Interviewer: The target is the mRNA interferase YafQ: MNSKQKKAKLPRKSDHTKQFEKDWVSLSHSGRYDMRALKNTMQLLTANDEPLPAEYKDHELNGEWADHRECHVGGDFLLIYRADDKEVVFVRAGTHSELF

The starting nanobody, numbered sequentially along its chain: QVQLQESGGGLVQAGGSLRLSCAASGSFSINGIAGWYRQAPGKQREFVAISFNESTAYAGSVKGRFTISRDNAKNTVYLQMNSLEPEDTAVYYCNVFNGLVDYWGQGTQVTVSA

Here is the predicted structure of the unmutated complex.
Amino acid sequence: MNSKQKKAKLPRKSDHTKQFEKDWVSLSHSGRYDMRALKNTMQLLTANDEPLPAEYKDHELNGEWADHRECHVGGDFLLIYRADDKEVVFVRAGTHSELF
Amino acid sequence: QVQLQESGGGLVQAGGSLRLSCAASGSFSINGIAGWYRQAPGKQREFVAISFNESTAYAGSVKGRFTISRDNAKNTVYLQMNSLEPEDTAVYYCNVFNGLVDYWGQGTQVTVSA
Repeated sequence: MNSKQKKAKLPRKSDHTKQFEKDWVSLSHSGRYDMRALKNTMQLLTANDEPLPAEYKDHELNGEWADHRECHVGGDFLLIYRADDKEVVFVRAGTHSELF
Repeated sequence: QVQLQESGGGLVQAGGSLRLSCAASGSFSINGIAGWYRQAPGKQREFVAISFNESTAYAGSVKGRFTISRDNAKNTVYLQMNSLEPEDTAVYYCNVFNGLVDYWGQGTQVTVSA
């Protein structure tokens, strides 16, 4: 995609919303979701070494979700977050129908 | 290399209780997502309990009998296991995830005799 020169970055400081905490325990209880894949995605975003790979379909959201990003943990399983160079805030996790 | 140490396992008769502890050492902190998993011989590792701050969840087979708790000052997570059944026999693993690193303990054996 871009030819921009990569620079060394520090891991982001991670944080999360109260709703993300609720989402996490609900998804874990369900047993129907790949929580390992969610952890891996969060590790990539927190480590901040590279942009997420293309298969995550990481993109900005608009409207009510301005300043948020969405990526695909797998299939219909989504992660909504905010991030800059220093921080990442995990906001929601779940299926498209649950989140929108 | 994992820096979580589980303790409190052992042999107990059905109906008994055990309290598992998982202490994190070094500069590592448990102020995040902590959980307990278990693996019986010949089976896949399965979810038991999870704590994310005030939010908790339990596997259906242990709900009402097991309680996860944490003491952030002691950097320790606990699993109180009551009304134990032979089917609870397994190696119990502690897991802590802080958004960057996913740590697992070495496991502690729990054996529940009939």

All structures and binding outcomes here are computed predictions, not measurements.

The first mutant has asparagine in place of the nanobody's Gly99, in CDR3, whose backbone hydrogen-bonds to target Thr46. What happens?

Designer: It is predicted to weaken binding sharply. No reliable complex emerges, so the cause is unclear, and the starting design stays.

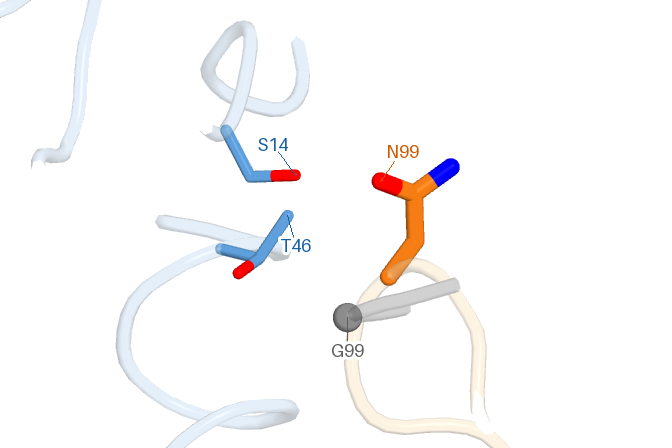
Asparagine (orange) in place of Gly99 (gray), overlaid on the earlier pose near target Ser14 and Thr46 (blue). Each close-up shows one of several predicted models, with close polar atoms joined by dashes; the description keeps to bonds found in a majority of the models.

Interviewer: What about asparagine in place of Phe52? That CDR2 ring rests against target His16, Phe20, Glu21 and Trp24.

Designer: That mutant is far less likely to bind, by the model, and finds no convincing position. A small amide probably cannot cover this largely aromatic patch.

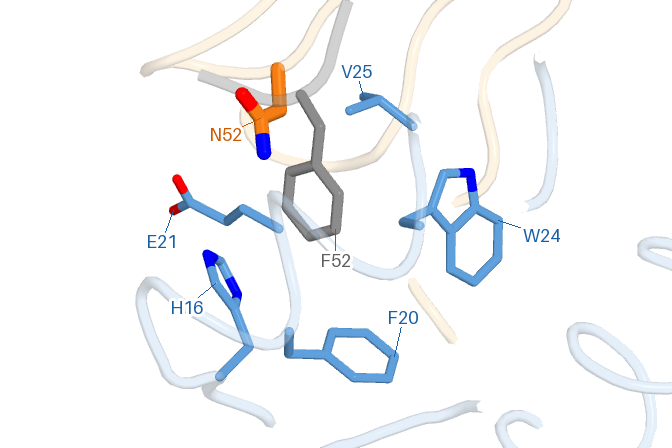
Asparagine at 52, overlaid on the earlier pose near target His16, Phe20 and Trp24.

Interviewer: And asparagine in place of Ser55, a CDR2 residue touching target Val25?

Designer: This change is expected to enhance affinity greatly. Asn55 keeps the Val25 contact and hydrogen-bonds to target Glu21, presumably because its amide reaches farther than serine's hydroxyl. This becomes the best design so far.

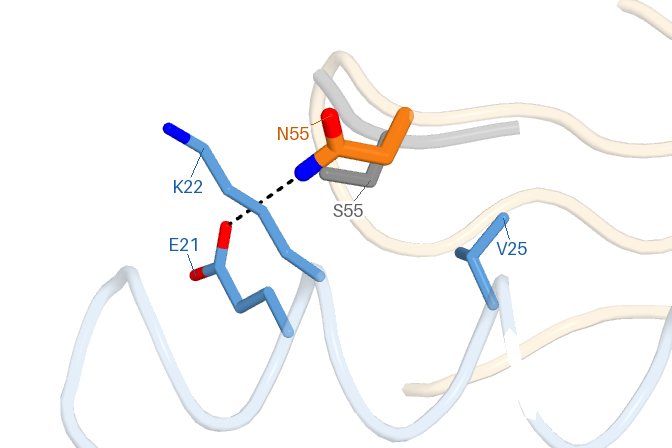
Asparagine at 55, with target Glu21, Lys22 and Val25.

Interviewer: Onto that go serine in place of Asn31, glycine in place of Asn53, and aspartate in place of Asn98. Asn31, in CDR1, has no consistent contact, Asn53 hydrogen-bonds to target Glu21, and Asn98 grazes target Ser14.

Designer: Predicted binding is about unchanged, so none is kept. Gly53 only brushes Glu21, and the nanobody's Asn55 trades its Glu21 bond for contact with target Lys22, perhaps offsetting the loss.

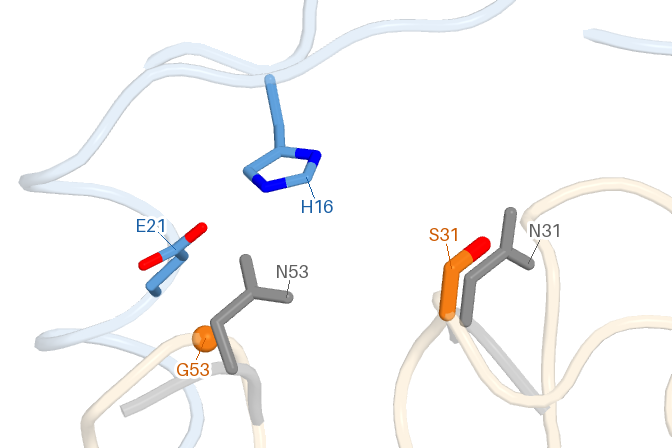
Glycine at 53 and serine at 31, with target His16 and Glu21.

Interviewer: Next come aspartate in place of Phe52, leucine in place of Ala57, and isoleucine in place of Leu100. Besides Phe52's aromatic patch, these touch the target at Val25, through Ala57, and at Gln43, Thr46 and Ala47, through Leu100.

Designer: Expected affinity falls steeply, with no dependable pose. Putting a negative charge beside target Glu21 while removing the ring is a plausible cause, though the three changes cannot be separated.

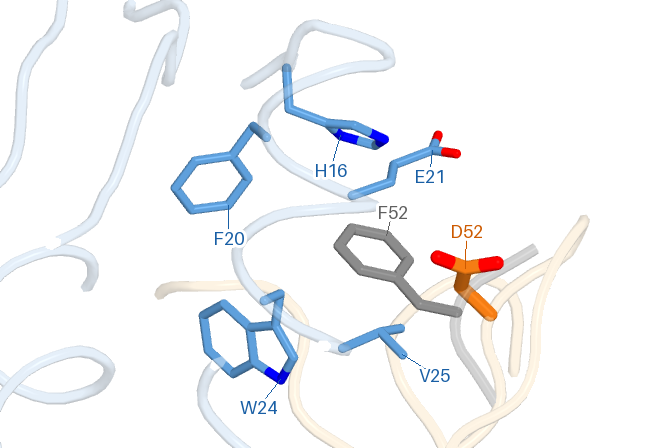
Aspartate at 52, overlaid on the earlier pose near target Phe20, Glu21 and Trp24.

Interviewer: How about aspartate in place of Ile33, proline in place of Phe97, and asparagine in place of Asp102? Ile33 touches target Trp24. Phe97, in CDR3, lies against target Trp24, Lys39, Met42 and Gln43, and Asp102 forms a salt bridge with Lys39.

Designer: By the model, this mutant is much less likely to bind. Its placement is uncertain, but it gives up two hydrophobic side chains and a charge pair, and any of those could matter.

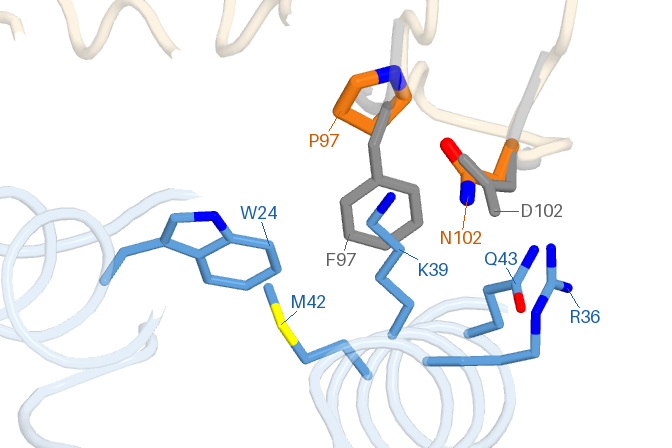
Proline at 97 and asparagine at 102, overlaid on the earlier pose near target Trp24, Lys39 and Met42.

Interviewer: Now leucine in place of Ile33, serine in place of Asn95, and serine in place of Phe97. Ile33 and Phe97 share target Trp24, while Asn95 hydrogen-bonds to target Lys39.

Designer: They are predicted to weaken binding severely, leaving no trustworthy arrangement. Serine would fill little of the ring's space, although the other changes may contribute.

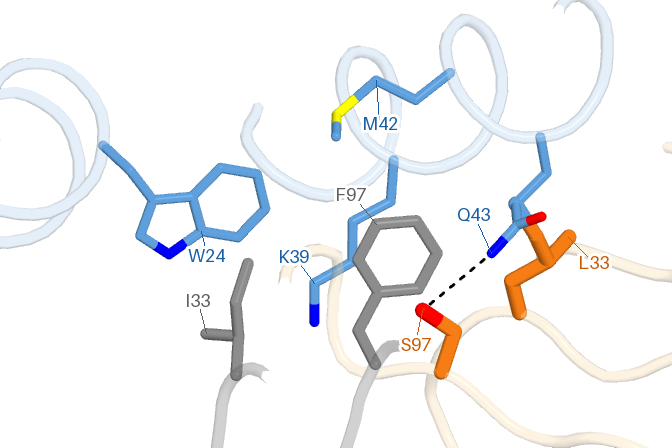
Serine at 97 and leucine at 33, with target Trp24, Lys39, Met42 and Gln43.

Interviewer: What of leucine in place of both Tyr58 and Phe97, with proline in place of Leu100? Phe97 sits by target Trp24, and the backbones of Tyr58 and Leu100 hydrogen-bond to target His29 and Gln43, respectively.

Designer: A large drop in affinity is expected, and the model cannot settle on a complex. Leucine lacks the flat ring, and proline restricts the backbone and removes its amide hydrogen. Either might contribute.

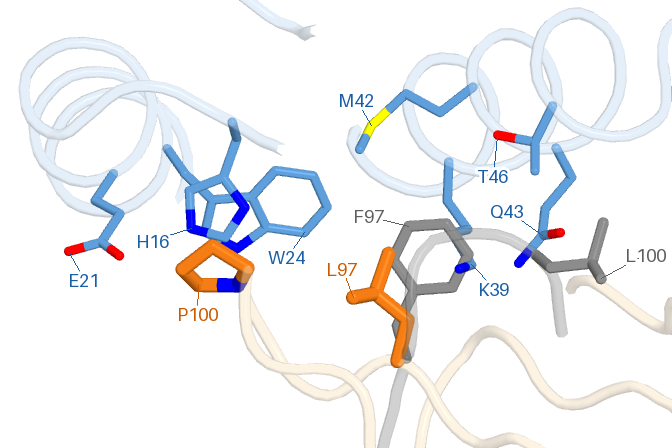
Leucine at 97 and proline at 100, with target Trp24, Met42, Gln43 and Thr46.

Interviewer: Asparagine in place of Gly99 returns, now alongside Asn55. The glycine backbone still bonds to target Thr46.

Designer: Again the mutant is far less likely to bind, by the model. There is no credible pose to show why.

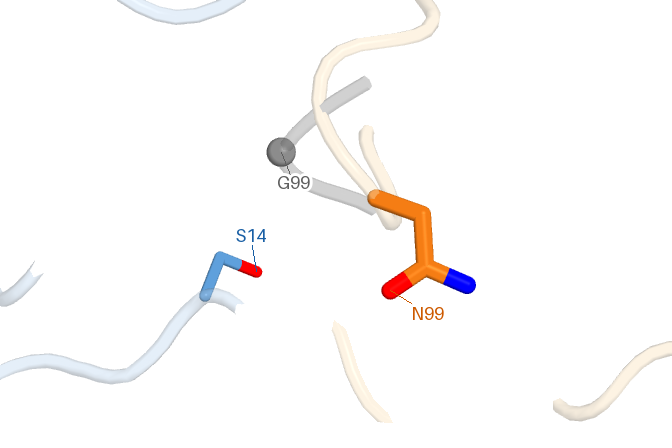
Asparagine at 99, overlaid on the earlier pose near target Ser14.

Interviewer: And lysine in place of Phe52, the ring against target His16, Phe20, Glu21 and Trp24?

Designer: Predicted binding is much weaker, without a well-defined complex. Lysine could in principle pair with Glu21, but a flexible, charged chain seems a poor substitute for a broad nonpolar face.

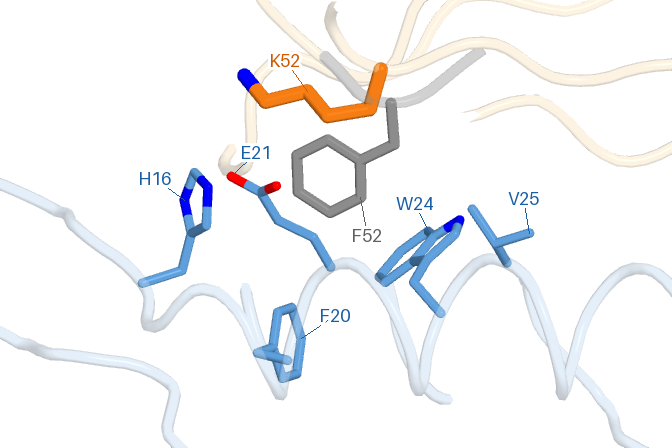
Lysine at 52, overlaid on the earlier pose near target Phe20, Glu21 and Trp24.

Interviewer: What does glycine in place of Asn53 do alone, given that asparagine's hydrogen bond to target Glu21?

Designer: Expected affinity hardly moves. Gly53 just skims Glu21, while the nanobody's Asn55 keeps its own bond and adds contact with target Lys22. Asn53's bond looks dispensable, but the Asn55-only mutant remains the best design so far.

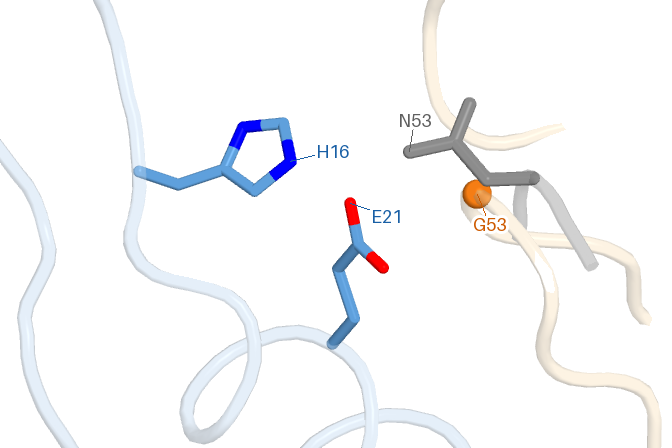
Glycine at 53, with target His16 and Glu21.

Interviewer: Take aspartate in place of Asn98, asparagine in place of Gly99, and glycine in place of Leu100. On the target, Asn98 grazes Ser14, Gly99 bonds to Thr46, and Leu100 meets Gln43, Thr46 and Ala47.

Designer: This is predicted to weaken binding, though less than Asn99 alone does. Positions 98 and 99 lose steady contact, Gly100 scarcely reaches Gln43, and the nanobody's Phe97 loses Gln43 too. CDR3 appears to loosen, but the contacts do not explain the milder penalty.

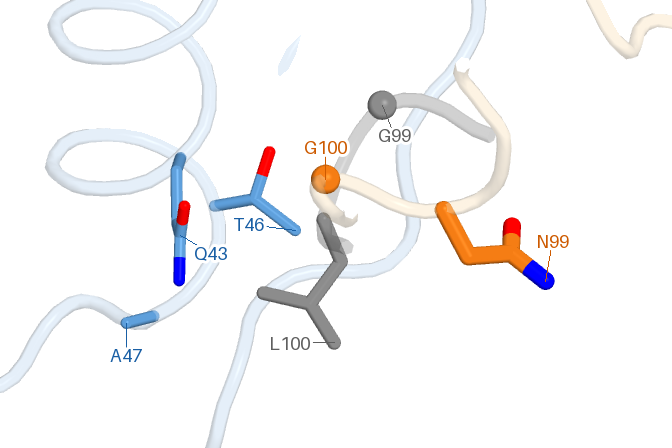
Glycine at 100 and asparagine at 99, with target Gln43, Thr46 and Ala47.

Interviewer: What about isoleucine in place of Phe97, which contacts target Trp24, Lys39, Met42 and Gln43?

Designer: That alone is expected to reduce affinity drastically, and no firm pose results. Hydrophobicity is apparently insufficient here, and the ring's size and flatness probably matter.

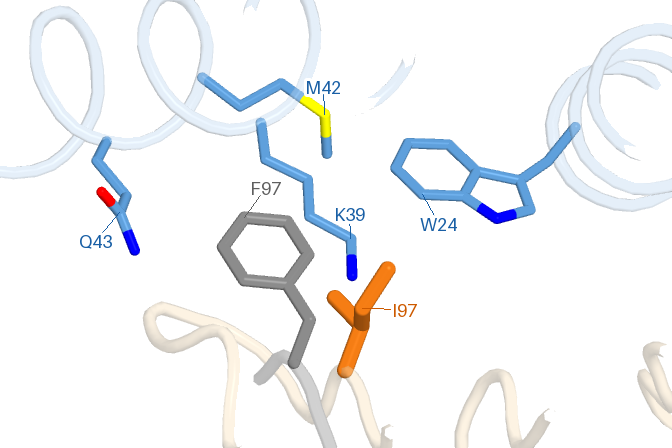
Isoleucine at 97, with target Trp24, Lys39, Met42 and Gln43.

Interviewer: Then tryptophan in place of Ile50, lysine in place of Phe52, and methionine in place of Gly99. Ile50 lies on target Trp24, Val25 and Ser28, Phe52 on the aromatic patch, and Gly99 bonds to target Thr46.

Designer: The model makes binding far less likely and cannot place the nanobody reliably. Lys52 does that by itself, so this says little about the other two.

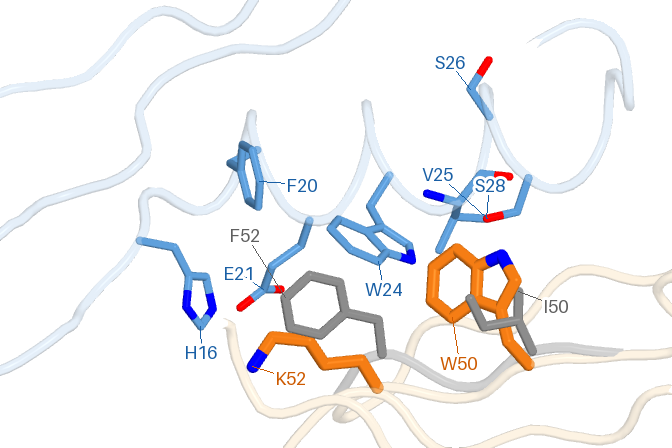
Lysine at 52 and tryptophan at 50, overlaid on the earlier pose near target Trp24, Val25 and Ser28.

Interviewer: Consider valine in place of Gly32, glycine in place of Asn53, and aspartate in place of Asn98. Gly32, in CDR1, makes no steady contact, Asn53 bonds to target Glu21, and Asn98 brushes target Ser14.

Designer: Together they are predicted to strengthen binding, giving a new best design so far. Val32 has no stable contact, and Gly53 and Asp98 only graze the target, but the nanobody's Asn31 now meets target His16. Valine may reshape CDR1, though it is never tested alone.

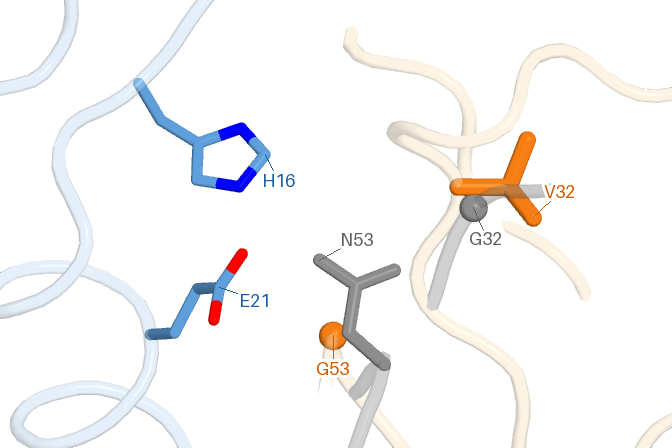
Glycine at 53 and valine at 32, with target His16 and Glu21.

Interviewer: On that design, what about alanine in place of Phe52, and glutamine in place of both Gly53 and Asn95? Phe52 covers the aromatic patch, Gly53 skims target Glu21, and Asn95 bonds to target Lys39.

Designer: Predicted binding weakens greatly. Ala52 touches only Glu21, and Gln95 hardly reaches Lys39. New polar links form, including Gln53 to Glu21 and a salt bridge from the nanobody's Glu54 to target Lys18, but they apparently cannot make up for those losses.

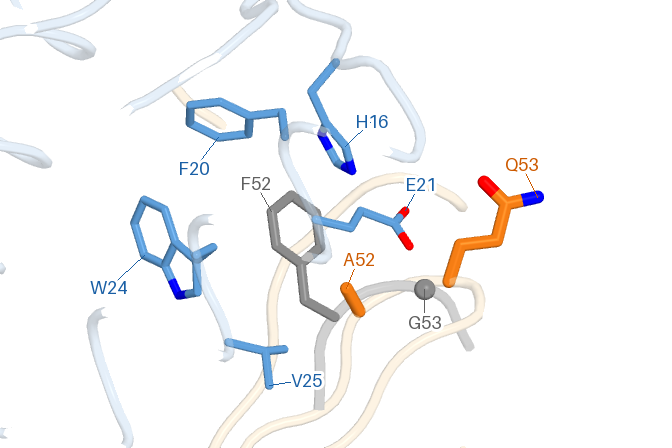
Alanine at 52 and glutamine at 53, with target His16, Phe20, Glu21 and Trp24.

Interviewer: And arginine in place of Gly99, with its backbone bond to target Thr46?

Designer: It is expected to enhance affinity, and it is kept. Arg99 has no consistent target contact. Instead, the nanobody's Leu100 gains packing against target Met42 and Gln43, and its framework Phe47 reaches target His29, while a few other contacts lapse. The benefit may come from this shift, but the contacts do not explain why arginine differs from asparagine.

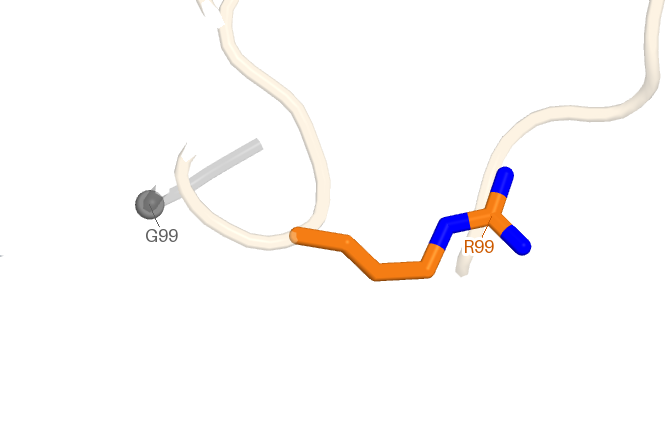
Arginine at 99, with the earlier nanobody overlaid on the new pose and no target residue close enough to draw.

Interviewer: Which design comes out best overall?

Designer: That one, carrying Val32, Gly53, Asn55, Asp98 and Arg99. It is predicted to bind far more strongly than the start: QVQLQESGGGLVQAGGSLRLSCAASGSFSINVIAGWYRQAPGKQREFVAISFGENTAYAGSVKGRFTISRDNAKNTVYLQMNSLEPEDTAVYYCNVFDRLVDYWGQGTQVTVSA

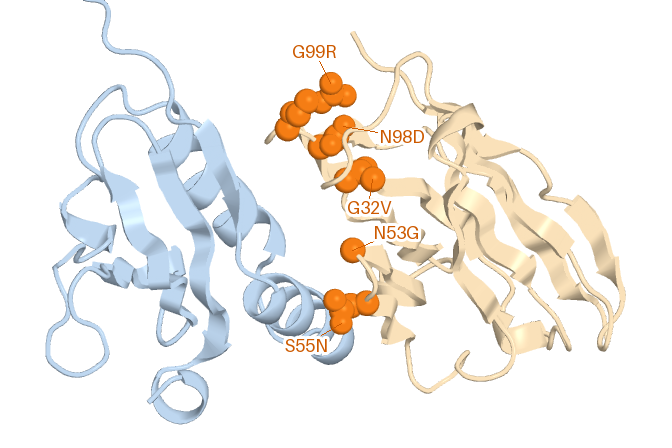
The whole final complex, with the target pale blue, the nanobody pale orange and changed side chains as orange spheres.

Interviewer: So what does YafQ want from a binder?

Designer: The predictions favor two aromatic anchors around the target's helical Trp24: Phe52, also covering His16 and Phe20, and Phe97, reaching Lys39 and Met42. Hydrophobic Ile33, Ile50 and Leu100 add packing, while Asn95 and Asp102 give target Lys39 polar partners, though none of these five is tested alone. The clearest gain is an amide at nanobody position 55, bonding to target Glu21. Position 53 tolerates glycine, and position 99 favors arginine in the final design, while asparagine there is disfavored in earlier ones. Above all, the predictions argue against trading either ring for a small, charged or aliphatic side chain.